# Editing a nanobody against a YciI family protein

The target is a YciI family protein from Kordiimonas sp., or possibly one domain of it.

Target sequence: MRVMILIKADKNTEAGVPPTEQLLTDMMRFNEELVNAGVMQTGDGLTPTSQGARVHFTTEGRTVETGPFPELGQLICGFWLWKVDSLEDAISWVKKCPMPLDDRAELEIRPLYEIEDLGEAATPELVEKNDELRRRTQSAA

Starting nanobody, numbered sequentially along the chain: EVQLVESGGGLVQTGDSLRLSCAASGSISGYAAMAWFRQAPGKQRELVARVMNSGSAEYADFAKVRFTISRDTAKQTVYLQMSSLRPEDTAVYYCAVMTMFRVYWGQGTQVTVSS

Structure prediction before any mutation:
Amino acid sequence: MRVMILIKADKNTEAGVPPTEQLLTDMMRFNEELVNAGVMQTGDGLTPTSQGARVHFTTEGRTVETGPFPELGQLICGFWLWKVDSLEDAISWVKKCPMPLDDRAELEIRPLYEIEDLGEAATPELVEKNDELRRRTQSAA
Amino acid sequence: EVQLVESGGGLVQTGDSLRLSCAASGSISGYAAMAWFRQAPGKQRELVARVMNSGSAEYADFAKVRFTISRDTAKQTVYLQMSSLRPEDTAVYYCAVMTMFRVYWGQGTQVTVSS
Repeated sequence: MRVMILIKADKNTEAGVPPTEQLLTDMMRFNEELVNAGVMQTGDGLTPTSQGARVHFTTEGRTVETGPFPELGQLICGFWLWKVDSLEDAISWVKKCPMPLDDRAELEIRPLYEIEDLGEAATPELVEKNDELRRRTQSAA
Repeated sequence: EVQLVESGGGLVQTGDSLRLSCAASGSISGYAAMAWFRQAPGKQRELVARVMNSGSAEYADFAKVRFTISRDTAKQTVYLQMSSLRPEDTAVYYCAVMTMFRVYWGQGTQVTVSS
């Protein structure tokens, strides 16, 4: 199964404070374990919400709200995509992540929908089109 | 976008040495480390060595004695000096740039060690 791992922002990530070299080293070791186990698919860091925007969709139109956003603890500063056997496997890996012990930190684990989960809407034509689009997206330079 | 160009692979005999090099080009945001990985046929890709921008280096157990990683920070280039090569070192060797959450990969260079 594929899972998204959502890394929650804190005051430091929202302020643009770079990680320490020790955290980077520990994360590189953790990333090595994920690669060696075939778990790592992709991931990236996100810039502070002060560099971001939200678009609000209403019946009256579409409006833009620029950052920063105040919902600390709900904001995301990074993500991974993993391939794991179960939610329990994902939880076991997340418990090994080198997070600072003196800060409150949270990683949220969200299984991805697979096309077979769509039931009767997943026609053979839609399954083939979805597989084609994934191949093209993965092959893009 | 980061682009990685590997060189130095080839066919060698048991006991020979090789030096791999890899130059990174483009903008690297959130820089962390440059590394070498290898993948033998039918096996998963595995870390050989990585070097931090500070110069700190880490090695897989099989590489600690026989291989040396180094970098030229000014050229954004990483090197792998491989000594006393064995047939089990036969693999595609991949250059990588590693950040907090992402690994950028080169296309790989083949190393083949004959007995």

All structures and outcomes here are computed predictions, not laboratory measurements.

## R50Q+F101V

The starting nanobody is the first template. Its R50, in CDR2, lies against target M28 and forms a salt bridge with E32, close to the like-charged R29. Its F101, in CDR3, contacts target I7, M27, D44, G45, G78 and W80.

The variant ranks far lower, with no reliable pose. Losing the salt bridge or shortening the side chain at 101 could each be responsible.

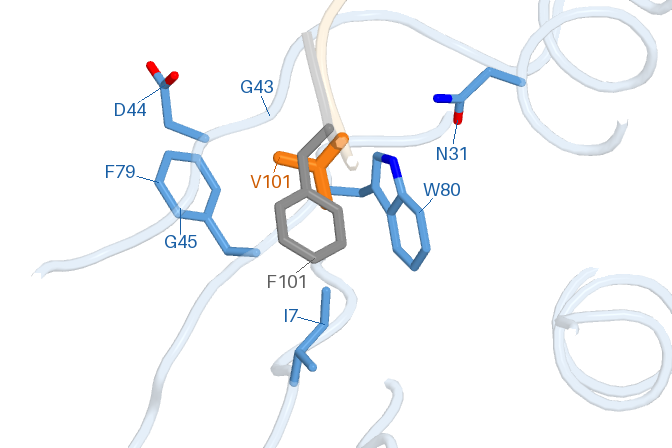
F101V near target I7, D44, G45 and W80, with the old side chain gray, the new one orange and target residues blue. Dashes in these pictures mark polar contacts in a single prediction; a bond that most other predictions lack is treated as absent in the text.

## A33V+R102L

Binder A33, in CDR1, rests on target M28, while R102, in CDR3, only grazes G43 and D44.

Together the edits are predicted to be very damaging, and the complex cannot be placed with confidence. Valine may crowd M28, though the lost charge at 102 could also matter.

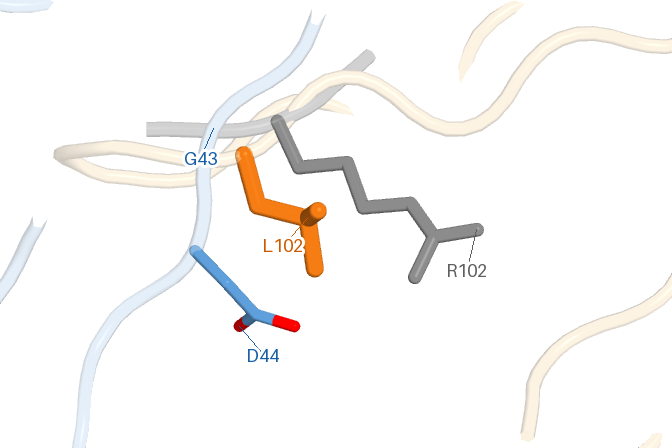
R102L beside target G43 and D44.

## R50Y+T99I

Tyrosine replaces the binder arginine that pairs with target E32. Isoleucine replaces CDR3 T99, which brushes target M28 and N31.

The modelled interaction gets much weaker. With no dependable pose and neither edit tried alone, the cause stays open.

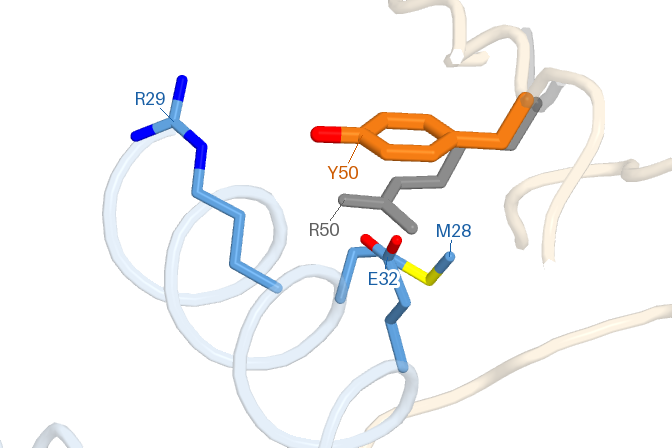
R50Y with target M28, R29 and E32.

## R50F

Binder R50 changes alone here, giving up the charge that sits between target R29 and E32.

The swap is predicted to be tolerated, with no real gain, and the template stays. F50 lies against target T25 and M28. Nonpolar contact and relief from repulsion by R29 may offset the lost salt bridge, which appears dispensable.

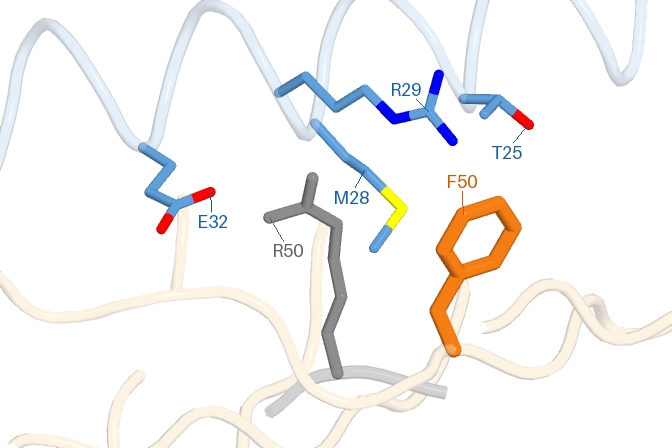
R50F among target T25, M28, R29 and E32.

## M100F

Binder M100, in CDR3, nestles among target P19, L23, L24 and M27, and its backbone hydrogen-bonds to N31.

The ranking hardly moves, so methionine stays. F100 keeps all those contacts. Binder R102 settles onto target G43, but F101 loses M27 and W80, suggesting that the ring fits at some cost to its neighbor.

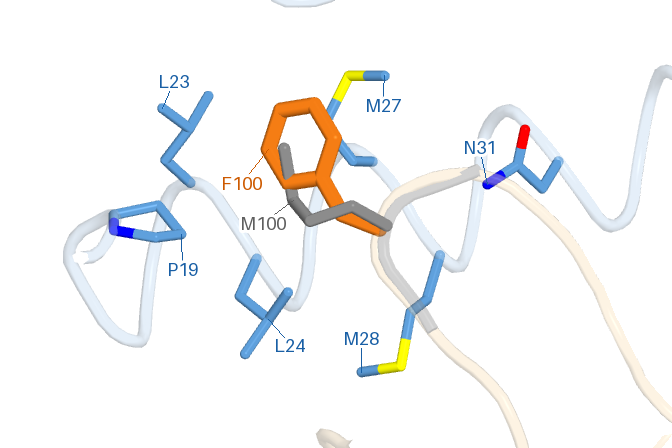
M100F with target P19, L23, L24, M27 and N31.

## F101L

Leucine replaces the binder ring that spans target M27 and the strand residues I7, D44, G45, G78 and W80.

This variant ranks higher and becomes the template. L101 gives up M27 and G45, keeps the rest, adds G43 and makes a backbone hydrogen bond to W80. Binder R102 also moves against G43. The smaller side chain may let the loop sit closer to the target's strands.

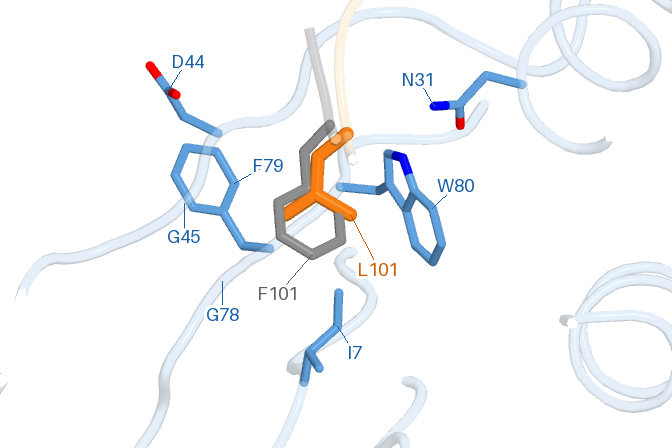
F101L with target I7, D44, G45, G78 and W80.

## Y31A+R102F

Binder Y31, in CDR1, covers target P18, P19 and L24, and R102 now leans on G43.

The modelled interaction is essentially unchanged, and neither edit is kept. A31 makes no consistent contact, while F102 spreads along target M40, Q41, T42 and G43. A gain may cancel a loss, or both positions may matter little.

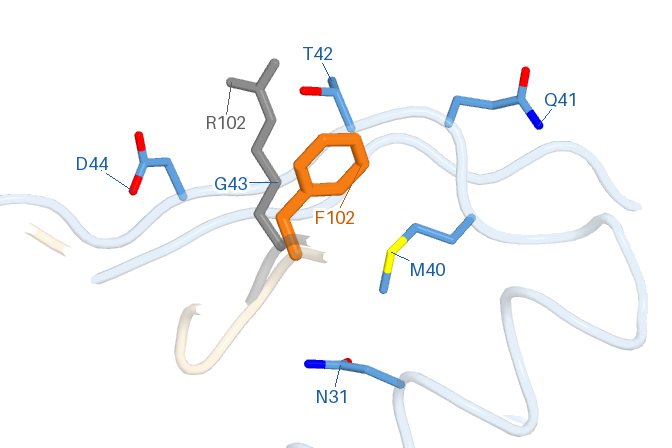
R102F along target M40, Q41, T42 and G43.

## R50F+M100L

Binder R50 again gives up its salt bridge to target E32, while leucine replaces M100 among P19, L23, L24 and M27.

The combination is computed to be unfavorable. F50 touches only target T25, and L100 loses P19 but keeps the hydrogen bond to N31. Since R50F was neutral on the earlier template, suspicion falls on the leucine.

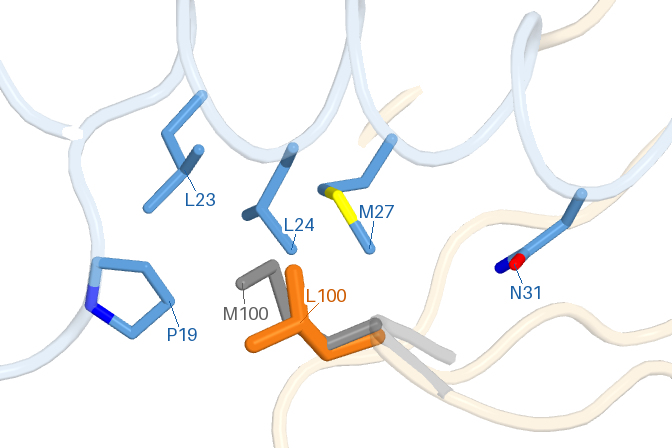
M100L with target P19, L23, L24, M27 and N31.

## M100L

The same change to the binder methionine that reaches target P19 and L23 is now made with R50 intact.

It ranks lower, so this edit is enough to do harm. L100 retains target L24, M27 and the N31 hydrogen bond but loses P19 and L23. Methionine and phenylalanine both extend farther, so the position probably needs reach as well as hydrophobicity.

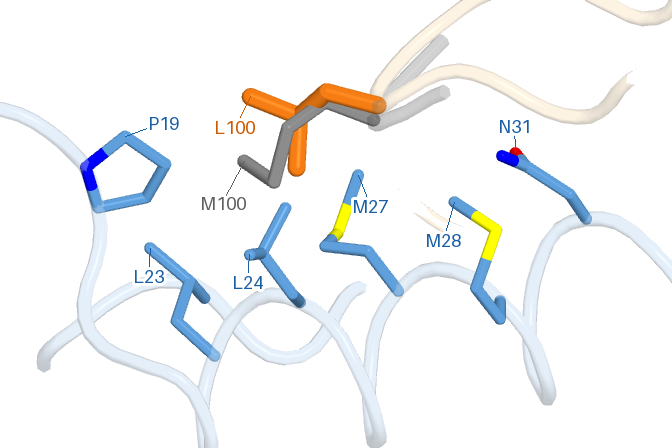
M100L alone, with target P19, L23, L24 and M27.

## Y31W+S54Y

Binder Y31 lies over target P18, P19 and L24, and S54, in CDR2, hydrogen-bonds to E21.

The pair is predicted to be advantageous and joins F101L in the template. W31 touches only target L24. Y54 lies against E21 and hydrogen-bonds to its backbone and to T25. Elsewhere, binder R50 presses closer to E32, and framework F37 meets target V35 while the L47 backbone hydrogen-bonds to N36.

Tyrosine's ring and hydroxyl seem well suited to this polar stretch of helix, but the gain cannot be assigned to either edit alone.

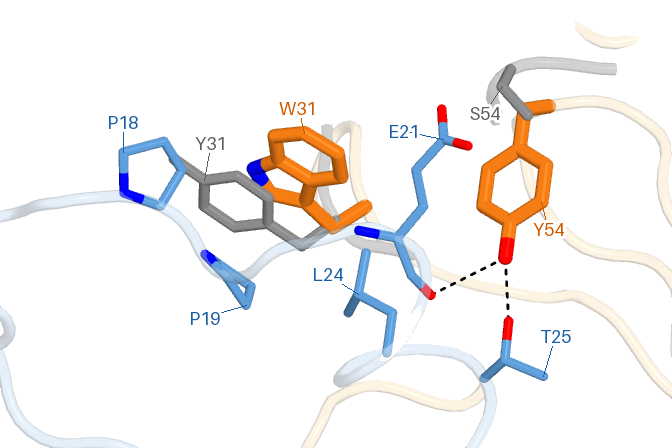
Y31W+S54Y with target P18, P19, E21, L24 and T25.

## M52E

Binder M52, in CDR2, sits against target L24 and M28.

Glutamate here makes the modelled interaction far weaker. E52 scarcely reaches M28. Binder R50 loses its packing against M28 and E32, and Y54 its hydrogen bond to the E21 backbone, while T99 gains a backbone hydrogen bond to N31. A carboxylate is probably costly to bury on this nonpolar patch, and it appears to unsettle its CDR2 neighbors.

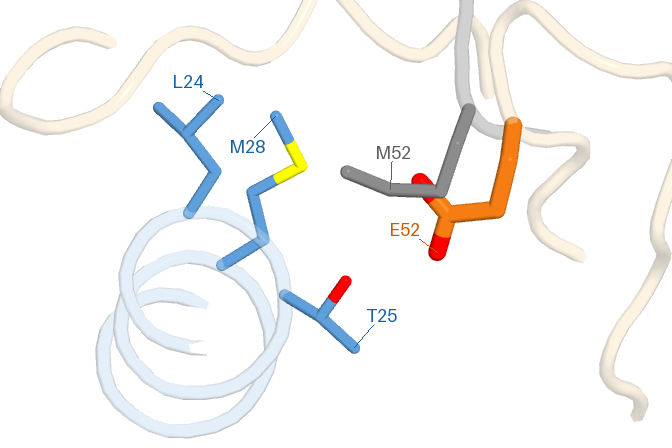
M52E facing target L24, T25 and M28.

## A33I+E58D

Binder A33 touches target M28, and E58, in CDR2, lies against R29 in a salt bridge.

This variant ranks far below the template and yields no trustworthy pose. Isoleucine may be too bulky beside M28, or aspartate too short to pair well with R29.

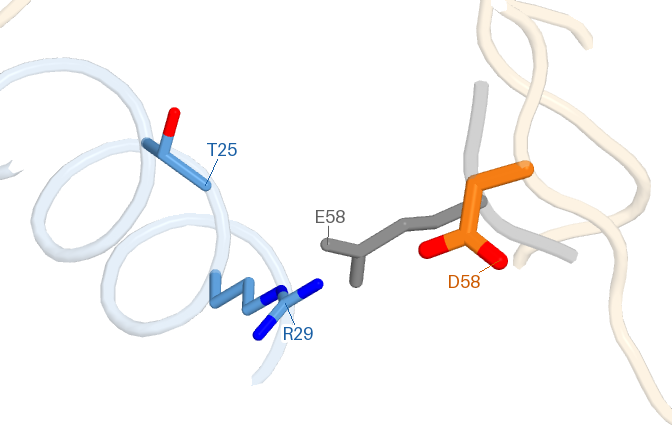
E58D near target T25 and R29.

## L101F

Phenylalanine returns in place of binder L101, which contacts target I7, D44, G78 and W80 and hydrogen-bonds to W80 through its backbone.

The two rank about level, and leucine stays. F101 loses that hydrogen bond but adds target M27, G43 and G45. Leucine's earlier advantage therefore seems to depend on the rest of the binder.

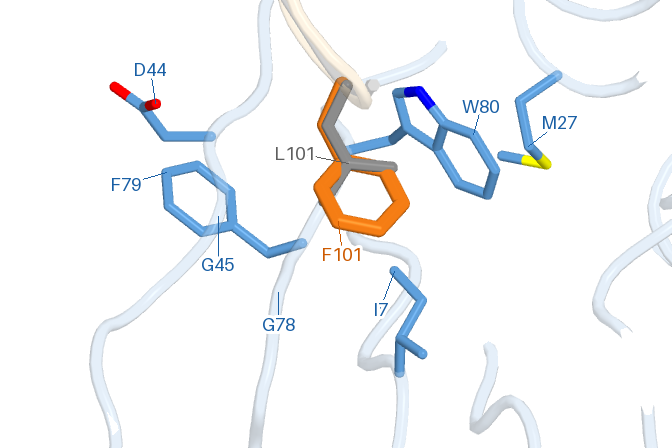
L101F with target I7, M27, D44, G45, G78 and W80.

## E58M+L101I

Methionine removes the salt bridge from binder E58 to target R29, and isoleucine replaces L101 against I7 and W80.

The pair is computed to be highly unfavorable, leaving the pose uncertain. Isoleucine, like valine, branches at the beta carbon, which may suit this loop poorly. Both came with another edit, however, and the lost salt bridge could equally explain this result.

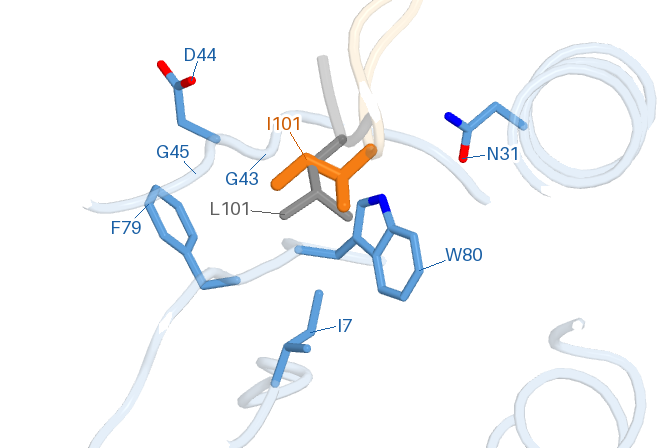
L101I near target I7, G43, D44 and W80.

## A33Y

The binder's small A33, against target M28, becomes a tyrosine.

This single edit is predicted to be severely damaging, and no credible pose emerges. There is probably little room beyond a methyl group, which would also fit the results for the pairs containing valine and isoleucine here.

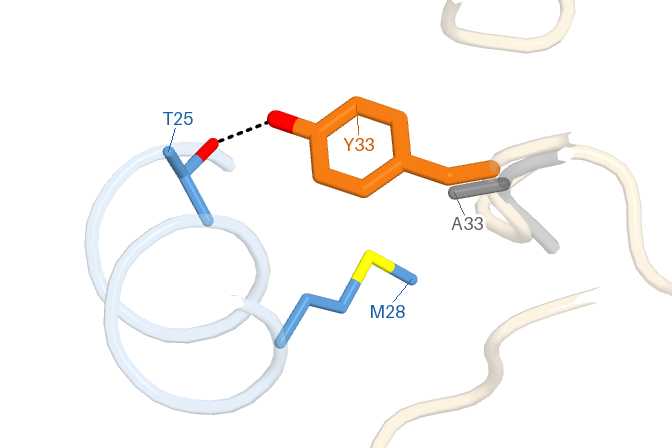
A33Y beside target T25 and M28.

## W31F

Binder W31, which touches target L24, is trimmed to phenylalanine.

The change is computed to be neutral, and the template stands. F31 has no persistent target contact, so the touch on L24 seems to count for little. That hints that S54Y supplied the earlier gain, without proving it.

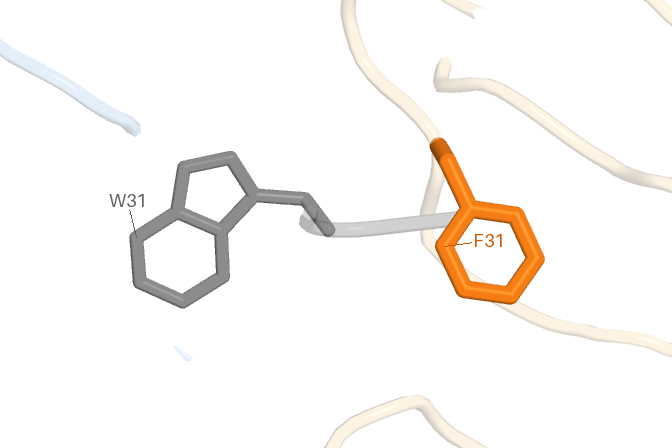
W31F, with the old binder laid onto the new pose and no target residue close enough to be drawn.

## Y31W+S54Y+F101L

The best design carries these three edits. It ranks far higher than the starting nanobody, and its interface is predicted with confidence.

Final sequence: EVQLVESGGGLVQTGDSLRLSCAASGSISGWAAMAWFRQAPGKQRELVARVMNYGSAEYADFAKVRFTISRDTAKQTVYLQMSSLRPEDTAVYYCAVMTMLRVYWGQGTQVTVSS

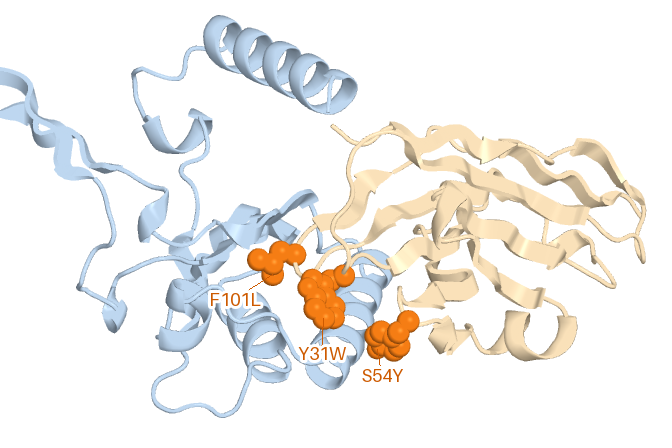
The final complex, with the target pale blue, the binder pale orange and the side chains that differ from the start as orange spheres.

## What this target wants from a binder

The predictions favor nonpolar cover for the target's helical face around L24, M27 and M28. On the binder, that means a small alanine at 33, methionine at 52 and a long hydrophobic side chain at 100, either methionine or phenylalanine. Leucine or phenylalanine at 101 extends the contact to target I7, G78 and W80.

Polar contacts border this core. The best model has binder Y54 hydrogen-bonding to target E21 and T25, E58 pairing with R29, and R50 and R102 pairing with E32 and D44. Its backbone at 100 and 101 bonds to target N31 and W80, and its framework F37, L47 and W105 meet the helix around V35 and N36. Binder position 31 appears permissive, and phenylalanine can be tolerated at 50 or 102.

The predictions most clearly disfavor a bulky ring at binder position 33, a negative charge at 52 and leucine at 100. Beta-branched residues at 33, 99 or 101, glutamine or tyrosine at 50, leucine at 102 and replacements for E58 also deserve caution, although each ranked poorly only as part of a pair.